# Designing a nanobody against a bacterial UPF0102 protein

The target was the bacterial UPF0102 protein H7097_01055, or possibly one domain of it. The binder was a 126-residue nanobody, numbered sequentially rather than by an antibody scheme.

Target sequence: MTTFTIGRQAEKVAAEYLRAKGYEILEQNYRTRFCEIDIIARKNKFLYFTEVKYRRSDAQGGGLEYITSKKLKQMAFAANTWLQERPAPRGYYLAAIEVGGSAFTVRNFIESLTI

Starting nanobody: QVQLQESGGGLVQAGGSLRLSCAASGSTLSLKSMGWYRQAPGKEREFVAGIGLLDYTNYADSVKGRFTISRDNAKNTVYLQMNSLKPEDTAVYYCAVLRFVGGVLRELDDDDADYWGQGTQVTVSS

The two are predicted to dock like this:
Amino acid sequence: MTTFTIGRQAEKVAAEYLRAKGYEILEQNYRTRFCEIDIIARKNKFLYFTEVKYRRSDAQGGGLEYITSKKLKQMAFAANTWLQERPAPRGYYLAAIEVGGSAFTVRNFIESLTI
Amino acid sequence: QVQLQESGGGLVQAGGSLRLSCAASGSTLSLKSMGWYRQAPGKEREFVAGIGLLDYTNYADSVKGRFTISRDNAKNTVYLQMNSLKPEDTAVYYCAVLRFVGGVLRELDDDDADYWGQGTQVTVSS
């Protein structure tokens, strides 16, 4: 598998995981000129702007702790850009899913990222 | 543990202005989403204004253009500047630490906030 194909498979698995947890997938691979959001999902009138990270190894390096305040700000900017021409939701979260291994297993889901 | 204290409420004539303050203790608010809510007698609590990451703001339609939310991270304080006040703005105003980053609907559940302040009364006379 190429790096591109691995990323697409990880995002597919993350979307399926979210659907199984009762989320509605509104959009995947949203892009601006300055940043992107992998998955935009909705549950109970809340939006979840979700980053998907793939890791082959199951090493203890902490899959989602690498998400920096700079990345959170980029995600918030993209979220607010996406929202500009849409009705305001109840609220939104910045979320992350780690997918790993050759079996593409969801290893972690943080529904609300904070610093 | 976070404690929120509102101040700045009072009696004002229609067309007047007030500035509410919400000072926090026990934790830093700089990356938290904060909101102002209000409850008039016999009505459900409703969203007024929110401020999220990067200081993006959102407002209820009924206050848009008249109210401004802001924060001063050095003072750990969130403000609500209320201009062109109307009798319909009469309510107890609450600040809250929100469970989400930004954006709000016009209806709220009790679960939408982690912490609530005690409230401050705003009364707008005609």
């Amino acid at each position: 598998m190429t790096t591109f194909t691995i990323g697409r498979q990880a995002e597919k698995v993350a979307a399926e995981y979210l659907r199984a947890k009762g989320y509605e997938i509104l959009e995947q691979n949203y892009r601006t000129r300055f940043c992107e959001i992998d998955i935009i999902a909705r549950k109970n009138k809340f939006l979840y702007f979700t980053e998907v990270k793939y890791r082959r190894s199951d090493a203890q390096g902490g899959g989602l702790e690498y998400i920096t305040s700079k990345k959170l700000k980029q995600m918030a900017f993209a979220a607010n850009t996406w929202l500009q021409e849409r009705p305001a939701p109840r609220g939104y979260y910045l979320a992350a899913i780690e997918v790993g291994g050759s079996a593409f297993t969801v290893r972690n889901f943080i529904e609300s990222l904070t610093i | 543990q976070v404690q929120l204290q509102e101040s700045g409420g009072g009696l004002v004539q229609a067309g007047g202005s007030l500035r509410l303050s919400c000072a926090a203790s026990g934790s830093t608010l700089s990356l938290k989403s904060m909101g102002w809510y209000r409850q008039a007698p016999g009505k459900e609590r409703e969203f007024v204004a929110g401020i999220g990451l990067l200081d993006y703001t959102n407002y209820a339609d009924s206050v848009k253009g008249r109210f401004t939310i802001s924060r001063d991270n050095a003072k750990n304080t969130v403000y609500l500047q209320m201009n062109s006040l109307k009798p319909e703005d009469t309510a107890v105003y609450y600040c809250a630490v929100l469970r989400f980053v930004g954006g709000v609907l016009r209806e709220l559940d009790d679960d939408d906030a982690d912490y609530w302040g005690q409230g401050t009364q705003v009364t707008v006379s005609s």

The target's site comprised a helical face from Ser69 to Asn80, strand residues Phe46 and Tyr92 to Leu94, the loop from Ala88 to Gly91, and Ser112 and Ile115 near the C-terminus. The nanobody's CDR2 faced the helix, while CDR3 lay along the loop and strand.

All structures and effects on binding were judgments of a prediction model, not measurements. Each step mutated the parent, the best design up to that point.

## Step 1: Tyr56→His/Phe100→Leu

This pair gave a poorer predicted binder, and the parent was kept. Tyr56 in CDR2 had rested on the target's Asn80, and Phe100 in CDR3 on its Phe46, Gly91 and Tyr93. With both side chains smaller, the model found no reliable pose, and neither mutation could be singled out.

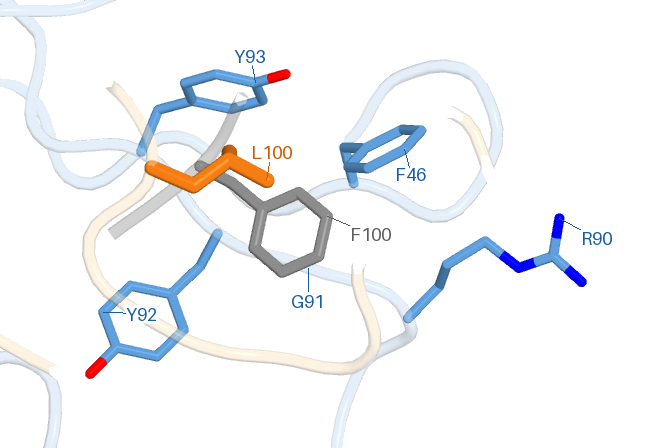
Phe100→Leu near the target's Phe46 and Tyr93, with the old side chain gray, the new one orange and target residues blue. Here and below, any dashes link polar atoms that lie close in one sampled model; a bond that most other predictions lack is treated as absent in the text.

## Step 2: Tyr56→Asn/Val104→Asp

Predicted affinity was higher, and this variant became the parent. Asn56 only grazed the target's Asn80, while Asp104 kept valine's backbone hydrogen bond to the target's Pro89. In CDR1, Leu31 shifted from the target's Ile115 to Ser69. An acid may have suited the neighborhood of the target's Arg90, but neither mutation was tested alone.

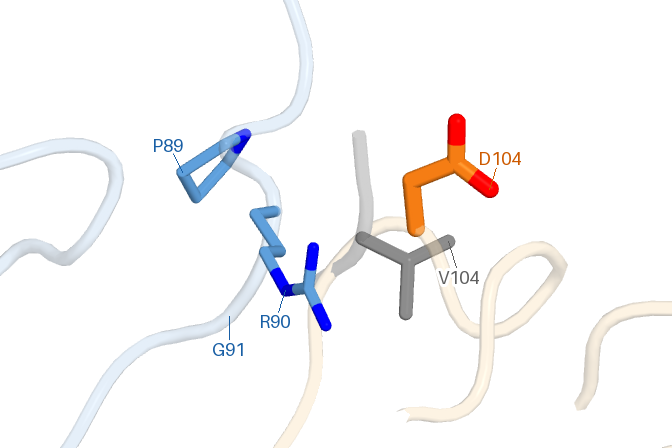
Val104→Asp beside the target's Pro89, Arg90 and Gly91.

## Step 3: Leu54→Lys/Arg99→Ile/Phe100→Val/Gly102→Arg

The variant was far less likely to bind, by the model, and was dropped. It had no dependable pose. Leu54 had covered the target's Lys73, Ala76 and Phe77, where lysine might meet charge repulsion. Gly102 had hydrogen-bonded to the backbone of the target's Tyr92, where arginine might be crowded. Shrinking Phe100 and replacing the loosely touching Arg99 could also have contributed.

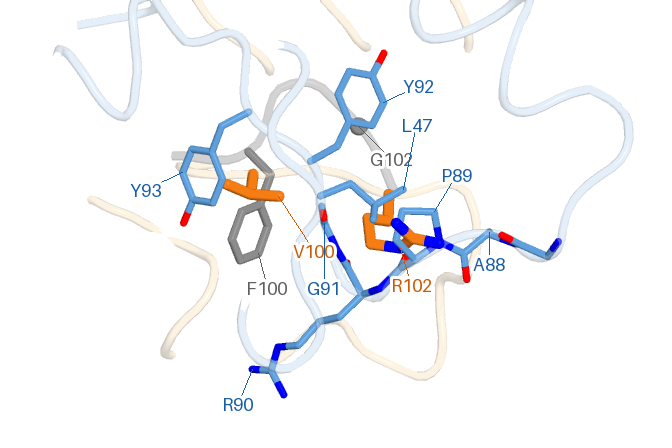
Gly102→Arg and Phe100→Val, laid onto the parent's pose, near target residues Pro87 to Tyr93.

## Step 4: Arg99→Tyr/Asp109→Tyr

The double mutant ranked far lower and was discarded. Arg99 had only brushed the target's Tyr93, and Asp109 its Arg90, yet with tyrosines in their place the model could not settle on a pose. Such light contacts did not explain the loss; the charged residues may have helped shape CDR3.

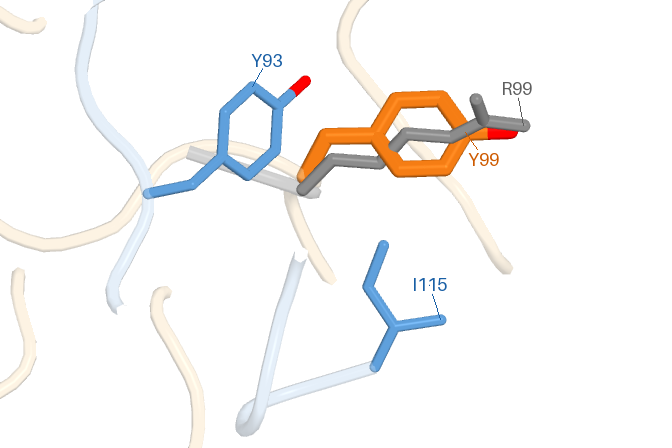
Arg99→Tyr near the target's Tyr93 and Ile115.

## Step 5: Phe100→Pro

This single mutation produced a far better predicted binder and was carried forward. Proline lay against the same target residues as phenylalanine: Phe46, Gly91 and Tyr93. Meanwhile Arg99 settled onto the target's Tyr93, and Leu108 onto its Arg90. Proline restricts the backbone, so it plausibly held CDR3 in a shape that matched the strand.

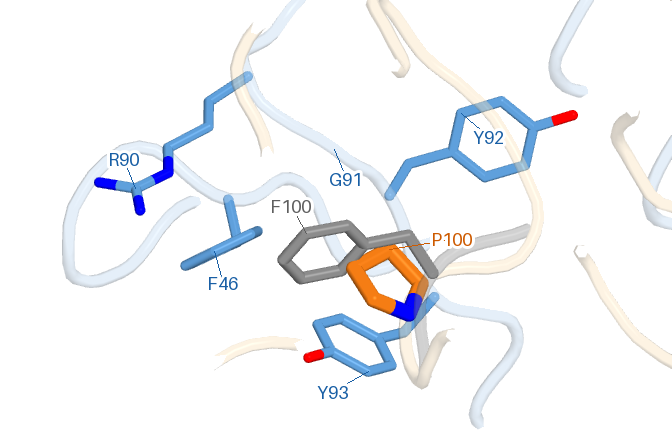
Phe100→Pro against the target's Phe46, Gly91 and Tyr93.

## Step 6: Glu107→Asp

The mutation was predicted to be harmless but no real help, so the parent stayed. The shorter acid kept a backbone hydrogen bond with the target's Arg90 but no longer packed against it. Asp104 picked up packing on that arginine, and Leu53 on the target's Leu72, perhaps compensating.

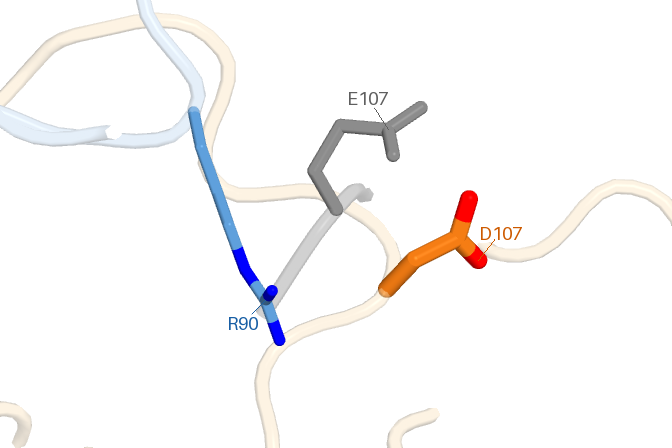
Glu107→Asp next to the target's Arg90.

## Step 7: Arg99→Tyr

Predicted affinity was lower, and arginine was retained. Both side chains packed on the target's Tyr93, so the contacts did not explain the difference. Arginine can lay its positive charge against an aromatic ring, an attraction that tyrosine may have failed to replace.

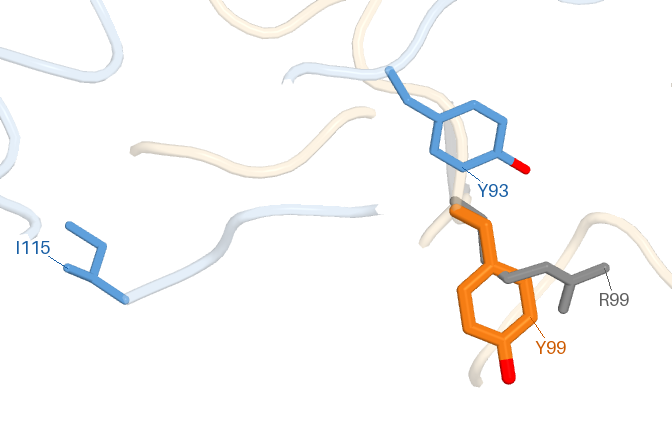
Arg99→Tyr beside the target's Tyr93 and Ile115.

## Step 8: Pro100→Ile

Isoleucine made a far poorer predicted binder and was rejected. It still touched the target's Phe46, Gly91 and Tyr93, and Leu53 gained the target's Leu72, but Leu108 lost its packing on the target's Arg90. Hydrophobic contact alone seemed insufficient, consistent with proline acting through loop shape.

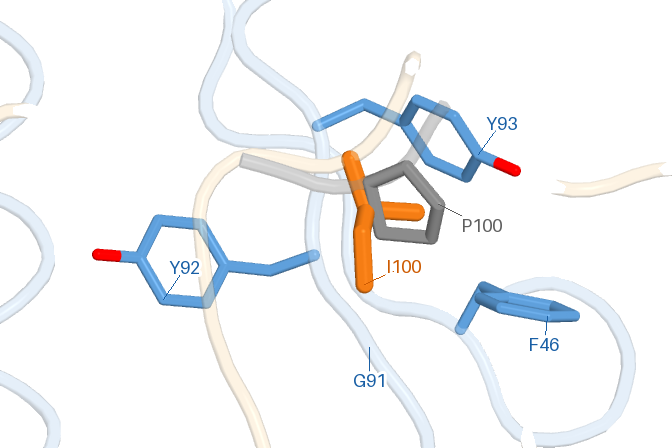
Pro100→Ile against the target's Phe46, Gly91 and Tyr93.

## Step 9: Leu53→Gln/Leu108→Lys

Together these were predicted to be very harmful, and the parent stood. Leu53 had skimmed the target's Ala76 and Leu94, while Leu108 had packed on its Phe46 and Arg90. No trustworthy pose remained. Both mutations put polar groups near nonpolar surface, and lysine may also have been repelled by that arginine.

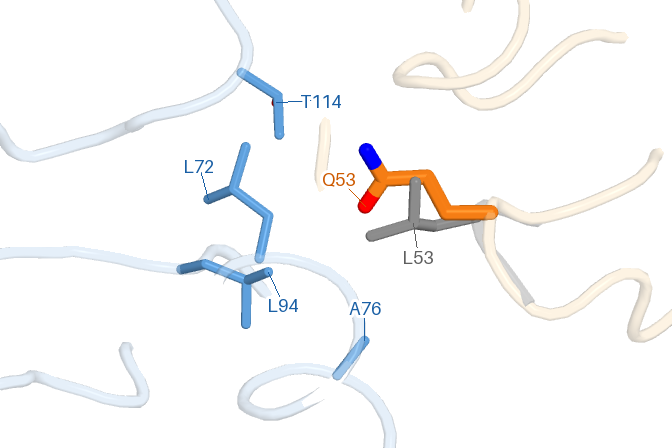
Leu53→Gln, laid onto the parent's pose, near the target's Leu72, Ala76 and Leu94.

## Step 10: Met34→Val/Gly52→Arg/Glu107→Asp/Asp112→Glu

This combination ranked higher and became the new parent. Positions 34 and 52 made no lasting target contact before or after, and Asp107 kept the backbone hydrogen bond with the target's Arg90. The binder's residue 112 traded a salt bridge with that arginine for packing on the target's Phe46. Asp107 alone had been neutral, so the gain probably involved the other mutations, though none was isolated.

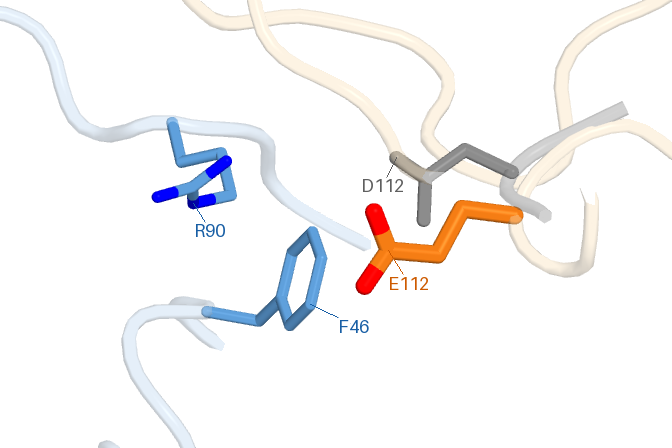
Asp112→Glu near the target's Phe46 and Arg90.

## Step 11: Leu31→Gln/Arg99→Val/Gly103→Val/Asp107→Glu

Predicted affinity fell steeply, and the variant, which lacked a credible pose, was set aside. Leu31 had packed on the target's Ser69, Lys73 and Ile115, and Arg99 on its Tyr93. Gly103 had lightly touched target residues Pro89 to Tyr92, where a branched side chain might not fit. Glu107, at the target's Arg90, had been tolerated earlier and was the least likely cause.

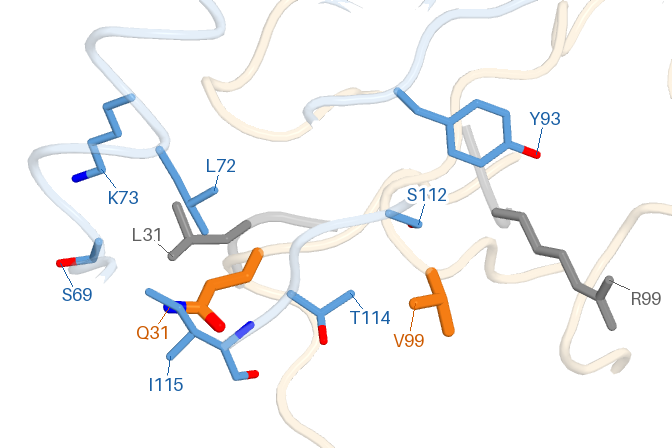
Leu31→Gln and Arg99→Val, laid onto the parent's pose, near the target's Ser69, Lys73, Tyr93 and Ile115.

## Step 12: Arg99→Glu

The charge reversal left the nanobody far less likely to bind, by the model, and was not kept. Arginine had packed on the target's Tyr93; with glutamate, the pose became uncertain. An acid may have suited both that ring and the already acidic CDR3 poorly.

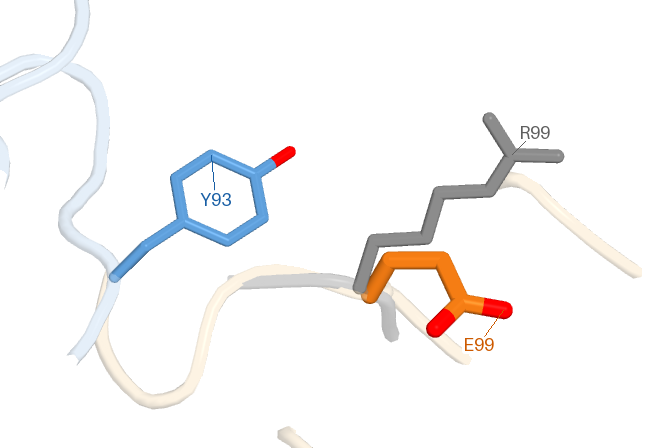
Arg99→Glu beside the target's Tyr93.

## Step 13: Asn56→Gln/Asp107→Lys

The pair ranked far below the parent, which was retained. Gln56 formed a hydrogen bond to the target's Asn80, which asparagine had only grazed, and Lys107 kept the backbone hydrogen bond with its Arg90. Other contacts appeared, but Leu31 and Leu53 left the target's Lys73, and Leu105 lost its backbone bond to the target's Arg90. Repulsion between Lys107 and that arginine was a plausible but untested cause.

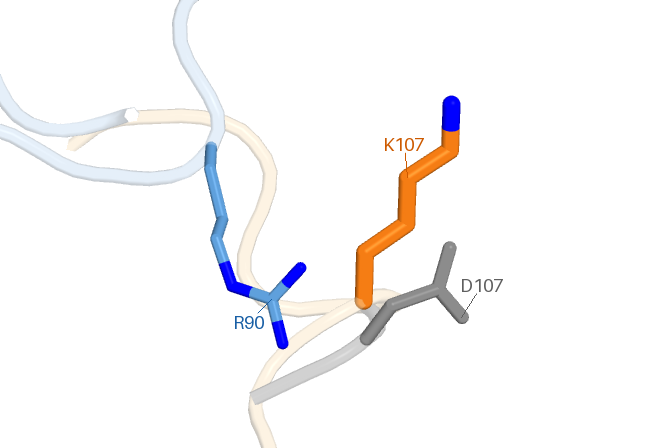
Asp107→Lys next to the target's Arg90.

## Step 14: Leu53→Ile

Predicted affinity was essentially unchanged, and leucine stayed. Leucine had leaned on the target's Lys73, whereas isoleucine leaned on its Ala76. This part of the helix apparently accepted either hydrophobic shape.

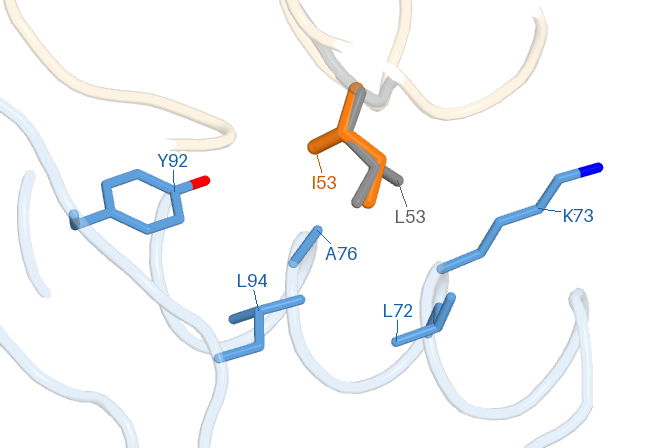
Leu53→Ile near the target's Leu72, Lys73 and Ala76.

## Step 15: Pro100→Tyr

Tyrosine was predicted to be strongly harmful, so proline remained. The ring still met the target's Phe46, Gly91 and Tyr93, but the backbone bond to the target's Arg90 passed from Leu105 to Asp104. Leu108 also left the target's Phe46, and Leu53 its Lys73. The rearrangement again suggested that proline organized the loop.

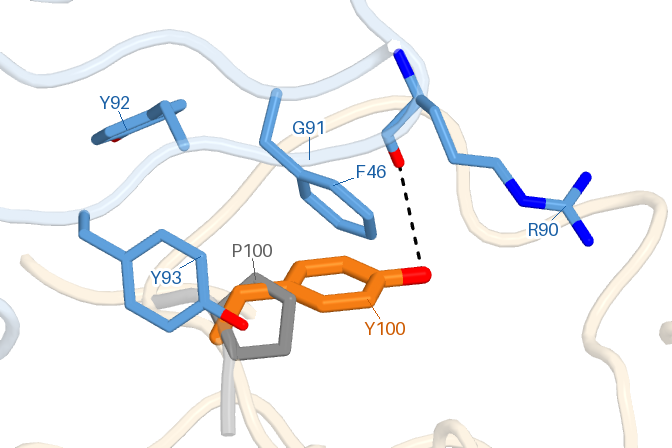
Pro100→Tyr against the target's Phe46, Gly91 and Tyr93.

The best design overall came from step 10. It carried Met34→Val/Gly52→Arg/Tyr56→Asn/Phe100→Pro/Val104→Asp/Glu107→Asp/Asp112→Glu and was a far better predicted binder than the start, with a confidently modelled interface.

Final nanobody: QVQLQESGGGLVQAGGSLRLSCAASGSTLSLKSVGWYRQAPGKEREFVAGIRLLDNTNYADSVKGRFTISRDNAKNTVYLQMNSLKPEDTAVYYCAVLRPVGGDLRDLDDDEADYWGQGTQVTVSS

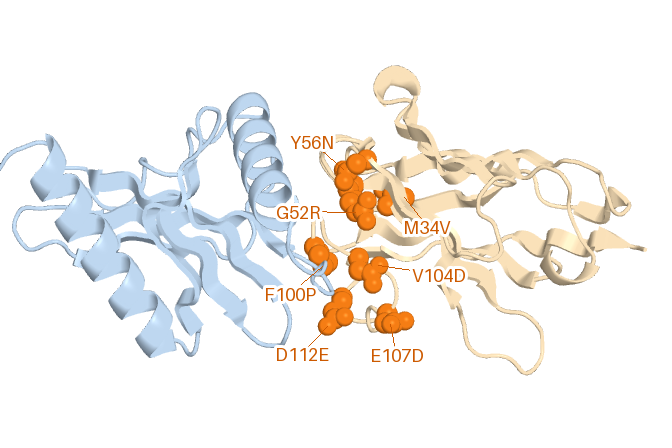
The whole final complex, with the target pale blue, the binder pale orange and side chains that differ from the start as orange spheres.

## What this target wants from a binder

The predictions favored a CDR3 that paired its backbone with the target's: Val101 and Gly102 with Tyr92, Asp104 with Pro89, and Leu105 with Arg90. The clearest side-chain preferences were proline at binder position 100, against the target's Phe46, Gly91 and Tyr93, and arginine at 99, on that same tyrosine.

Around the target's Arg90 and Phe46, the best design placed acids at 104, 107 and 112 and leucine at 108, with either acid serving at 107. On the helix it used hydrophobic residues at 31, 53 and 54, with leucine or isoleucine acceptable at 53.

The predictions disfavored isoleucine, tyrosine or phenylalanine at 100, and tyrosine or glutamate at 99. Lysine at 107 or 108, polar replacements for the helix-facing leucines, and side chains on Gly102 or Gly103 also looked risky, although they were tested only in combinations.